Scientist: The target is biogenesis of lysosome-related organelles complex 1 subunit 5, from Elysia.

Target sequence: MIKSLVAAYLLIECKMSHKAENFVIQDYTFEEFQKRLGDLREVAKTILEKIANSDNLPSTKEENYTSCVQNLTDRINLLNEFASHLDKQRKELREKSKDTDDDEKKIEVMEAKSKLKTVEDFLDIIEAERKREDFYRKKATEKYMENYLEITKGKGSDSS

Starting minibinder: GAEEELERLKREFERFKRKLERVKEKFAKGGSTEENEKALIDLLLDFGDLSEEVSAQAFKYPSKFKKLLEEVYDDLDDIVDLLEEVERQ

Colleague: The structures and binding outcomes here are all predictions, with no experimental measurements behind them.

Scientist: The first step is P62→V, in the binder's third helix. Is that favourable or unfavourable for binding?

Colleague: Unfavourable, by prediction. Neither version has a reliable placement on the target, so contacts cannot explain it. The starting design remains the template, meaning the best design so far, on which each step is built.

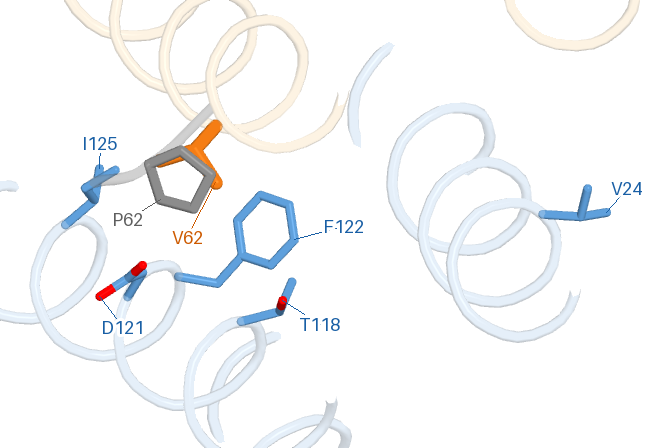
P62→V near target D121, F122 and I125, with the old side chain gray, the new one orange and target residues blue. These views use one predicted model apiece and draw its polar contacts as dashes; the text counts only contacts that most of the models share.

Scientist: Would A56→N/P62→Q, in helices 2 and 3, be a gain or a loss?

Colleague: A predicted loss. Both edits introduce polar amides, but the binder's position remains uncertain, and neither edit can be blamed alone. The template stays.

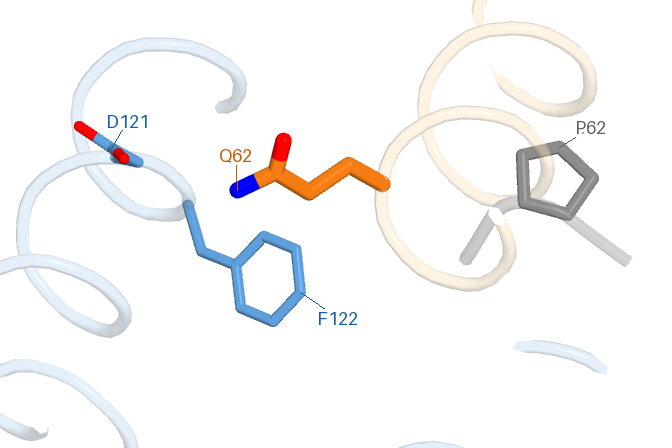
P62→Q beside target D121 and F122, with the old binder laid onto the new pose.

Scientist: Does S55→I/L76→Y, also in helices 2 and 3, raise, lower or preserve binding?

Colleague: It is predicted to lower it. Both side chains grow, but there is still no dependable model of the complex to show what they meet. Neither is kept.

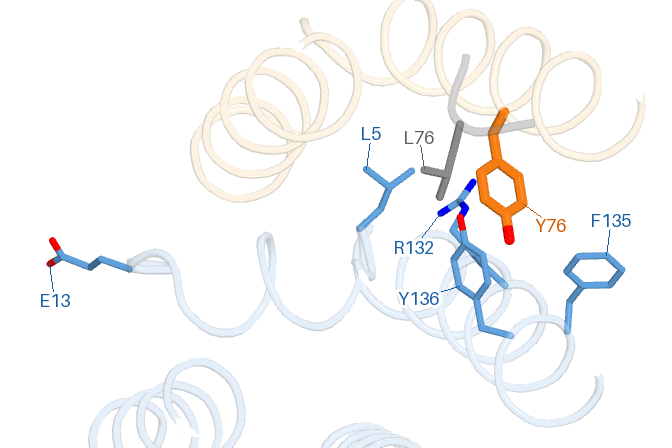
L76→Y with target L5, E13, R132, F135 and Y136.

Scientist: Is E84→D, late in helix 3, favourable or unfavourable?

Colleague: Neither; it looks about neutral in the prediction. The side chain keeps its charge and shortens by one carbon, and the binder's placement stays unresolved. The template retains E84.

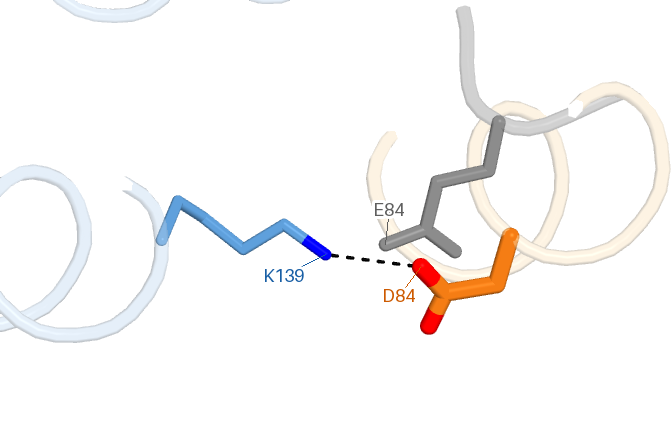
E84→D beside target K139.

Scientist: Would L45→E, in helix 2, be a gain or a loss?

Colleague: A computed gain, and it becomes the template. The binder now takes up a credible position on the target. E45 itself only grazes target I12, which hardly explains the change. Possibly, replacing an exposed hydrophobic side chain with a charged one discourages competing arrangements.

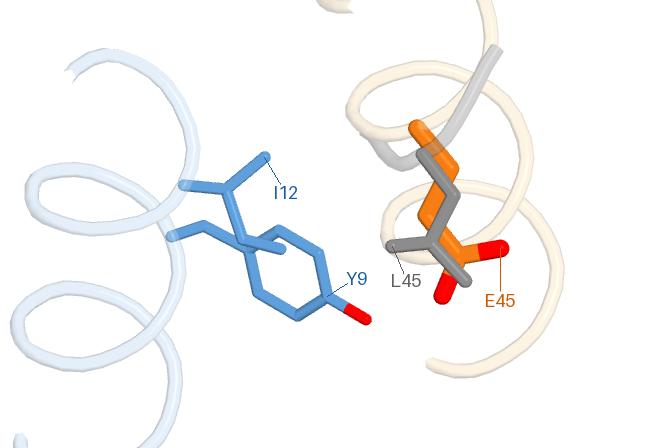
L45→E with target Y9 and I12.

Scientist: With E45 in place, what does E87→M, near the end of helix 3, do to binding?

Colleague: It lowers predicted binding. Binder E87 rests against target V6 and forms a salt bridge, a pairing of opposite charges, with target K143. With methionine, the complex becomes uncertain again. An uncharged side chain cannot make that bridge, which may be the cost. E87 stays.

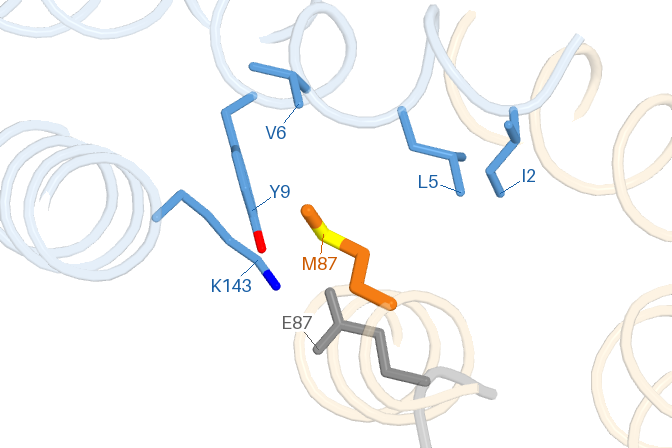
E87→M with target I2, L5, V6, Y9 and K143.

Scientist: Is L69→W/V86→I, both in helix 3, favourable or unfavourable?

Colleague: Unfavourable, as modelled, so both are dropped. In the template, L69 lies against target I125 and V86 against target I2, whereas the variant has no trustworthy placement. These hydrophobic contacts may have little room for extra bulk, though the two edits cannot be separated.

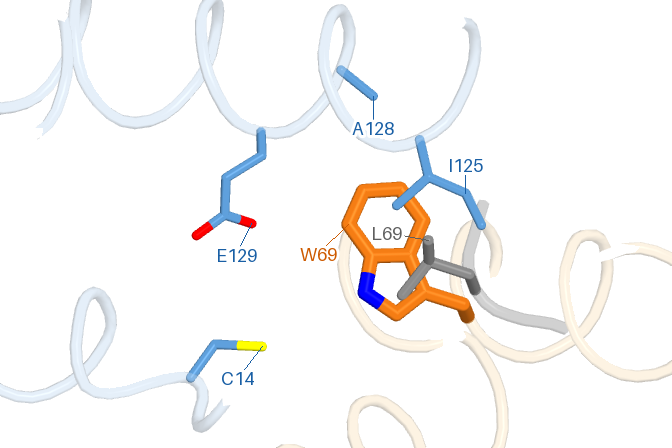
L69→W with target C14, I125, A128 and E129.

Scientist: Would Y73→L, midway along helix 3, be a gain or a loss?

Colleague: An expected loss. Binder Y73 touches target M16, A128, E129 and R132, with a hydrogen bond to E129 and a backbone hydrogen bond involving R132. Leucine has neither the broad ring nor the hydroxyl, and the binder no longer docks convincingly. This partly charged patch seems to suit a residue that both packs and hydrogen-bonds. Y73 stays.

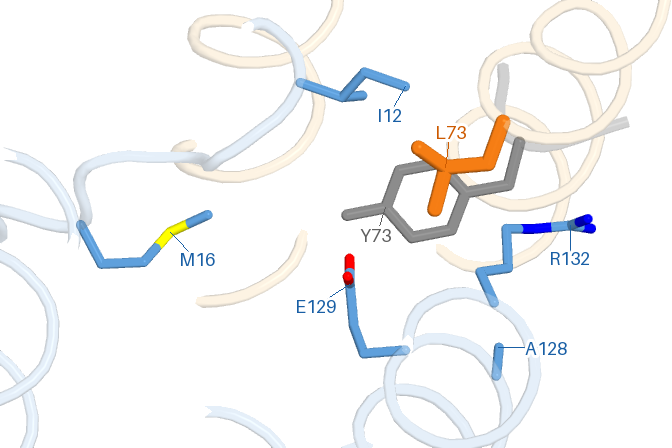
Y73→L with target M16, A128, E129 and R132.

Scientist: Does G48→S/P62→A, in helices 2 and 3, raise, lower or preserve binding?

Colleague: It lowers it sharply in the prediction, so the template stands. Binder G48 only brushes target M16, while P62 sits against target D121 and F122. After the edits, no placement is reliable. Every variant replacing P62 so far fares worse, suggesting that its ring or its backbone constraint matters, but serine at 48 could contribute here.

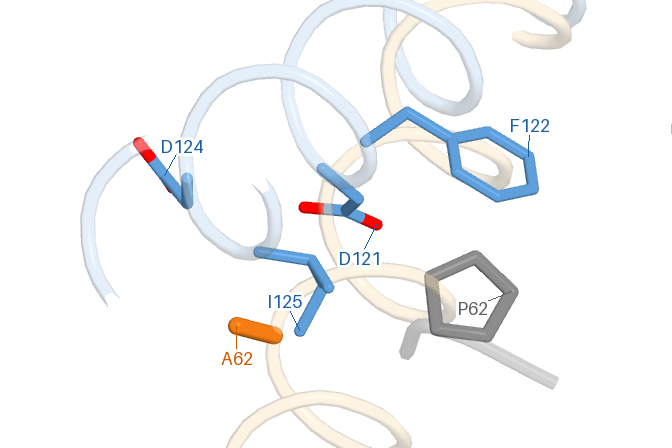
P62→A with target D121, F122, D124 and I125, the variant laid onto the earlier design's pose.

Scientist: Is S55→R/D77→F, in helices 2 and 3, favourable or unfavourable?

Colleague: Favourable, by prediction, and both join the template. Binder S55 hydrogen-bonds to target E129; R55 lies against it and forms a salt bridge, although it also approaches the positive target residues R41 and R132. Binder position 77 trades a salt bridge with target R132 for aromatic contact with target F135. Elsewhere, binder K60 leaves target N22, and binder E84 nears the similarly charged target E142. The new charge pair and ring contact plausibly outweigh those costs, but neither edit earns the credit alone.

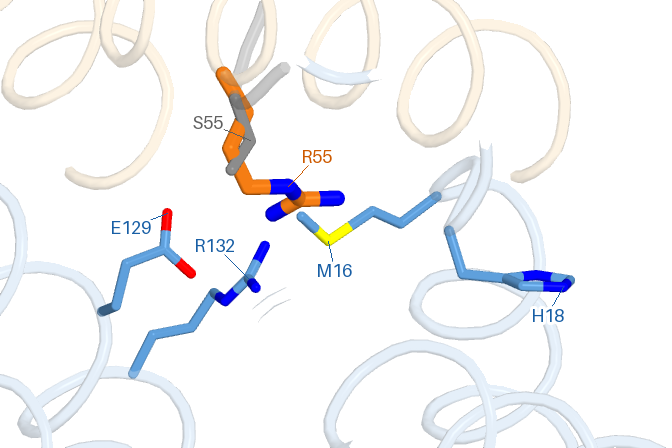
S55→R with target M16, H18, E129 and R132.

Scientist: Would A56→E/F59→W, both in helix 2, be a gain or a loss?

Colleague: A modelled gain, and both carry forward. Binder F59 already nestles among target M16, F122, I125 and I126. Tryptophan keeps those and also reaches target H18, F30 and F33. E56 just skims H18, and binder K66 loses contact with target I125. The larger ring probably fills this mostly hydrophobic pocket better, though its effect is not isolated from that of E56.

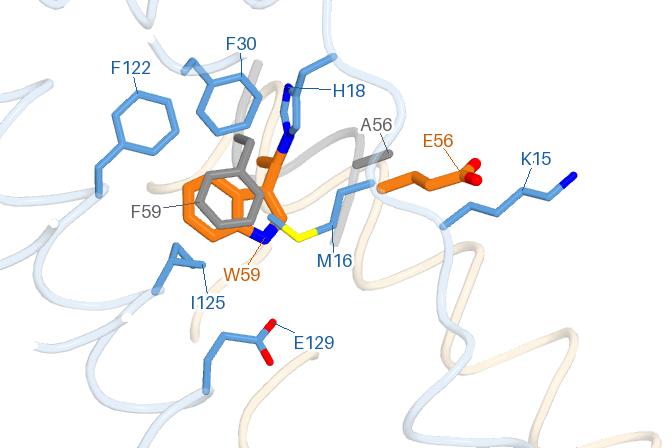
A56→E/F59→W with target M16, H18, F30, F122 and I125.

Scientist: Does L69→Y, in helix 3, raise, lower or preserve binding?

Colleague: It lowers predicted binding greatly. Tyrosine gives up leucine's contact with target I125, meets target A128 and E129, and hydrogen-bonds to E129 and R132. Meanwhile, binder Y73 loses its hold on A128 and E129, hydrogen bond included, and instead touches target K131 and bonds to its backbone. The new tyrosine appears to gain its contacts at its neighbour's expense. L69 stays.

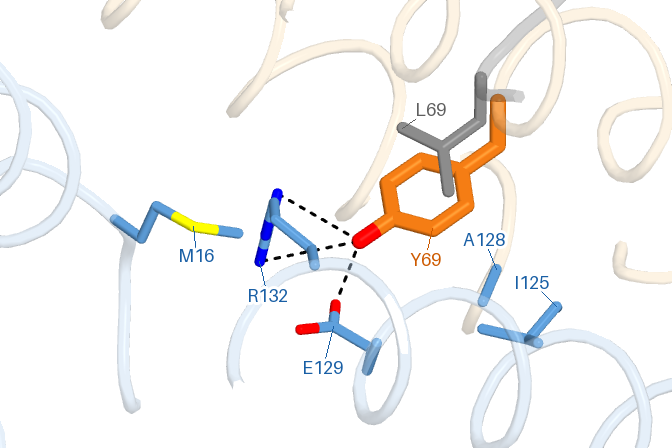
L69→Y with target M16, I125, A128, E129 and R132.

Scientist: And is the combination L69→Y/E84→D favourable or unfavourable?

Colleague: Strongly unfavourable in the prediction, and neither is kept. Binder D84 retains the salt bridge to target K139, losing the packing there but also the nearness to target E142. Y69 again bonds to target E129, and this time keeps its contact with target I125. Binder F47 and K66 even pick up target I12 and I125, respectively. Yet binder Y73 again loses E129, so that displacement looks a likelier cause of both setbacks than losing I125.

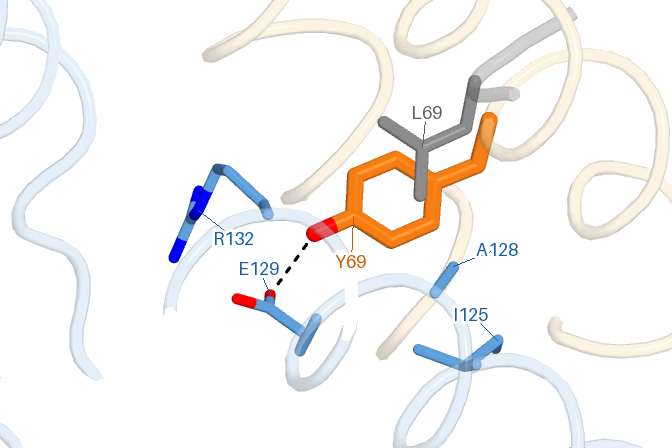
L69→Y with target I125, A128, E129 and R132.

Scientist: Would S51→E, in helix 2, be a gain or a loss?

Colleague: A predicted gain, and it enters the template. Serine has no consistent partner on the target, while the longer, negative glutamate forms a salt bridge with target R132. It may also ease the repulsion between that arginine and binder R55, one helical turn from E51.

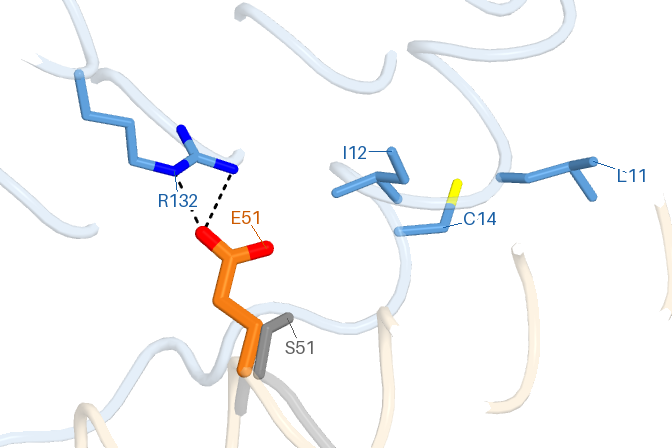
S51→E with target L11, I12, C14 and R132.

Scientist: What does L69→Y/Y73→R, both in helix 3, do to binding?

Colleague: It lowers it, as computed, and the template is unchanged. Y69 leaves target I125 for A128 and a hydrogen bond to E129. R73 still touches target A128 and R132, but loses E129 and lies against the positive target K131. Binder W59 also loses a hydrogen bond to E129, and binder K66 its packing against target D124. Apparently a tyrosine at 69 does not substitute for the one at 73.

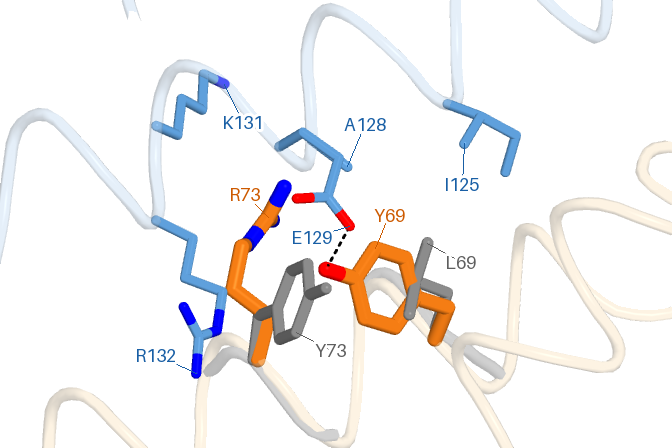
L69→Y/Y73→R with target I125, A128, E129, K131 and R132.

Scientist: Which design comes out best overall?

Colleague: The one carrying L45→E/S51→E/S55→R/A56→E/F59→W/D77→F. It is predicted to bind far better than the start, with a confidently modelled interface.

Its sequence: GAEEELERLKREFERFKRKLERVKEKFAKGGSTEENEKALIDLLEDFGDLEEEVREQAWKYPSKFKKLLEEVYDDLFDIVDLLEEVERQ

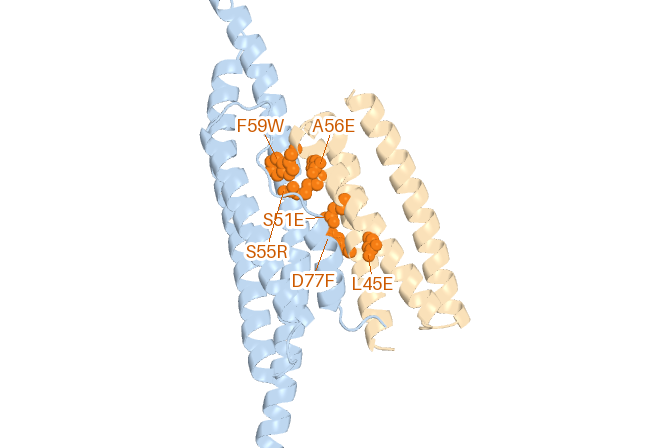
The whole final complex, with the target pale blue, the binder pale orange and side chains that differ from the start as orange spheres.

Scientist: So what does this target want from a binder?

Colleague: The predictions favour an interface built on helices 2 and 3, with a large aromatic at binder position 59 for the pocket around target F30, F33, F122, I125 and I126. Beside it, they favour proline at 62 and leucine at 69, both against target I125. Binder Y73 and R55 engage target E129, and F77 meets target F135. The support for R55, W59 and F77 comes from paired edits.

Around that core, they favour acidic binder residues facing the target's positive ones: E51 with R132, E84 with K139 and E87 with K143. Binder D49, D74 and D81 form similar bridges, though no step tests them. Glutamate is also preferred to leucine at 45, despite little direct contact.

The predictions argue against replacing P62, removing the charge at 87, or putting a bulky aromatic at 69, where new hydrogen bonds can come at the price of the bond between binder Y73 and target E129.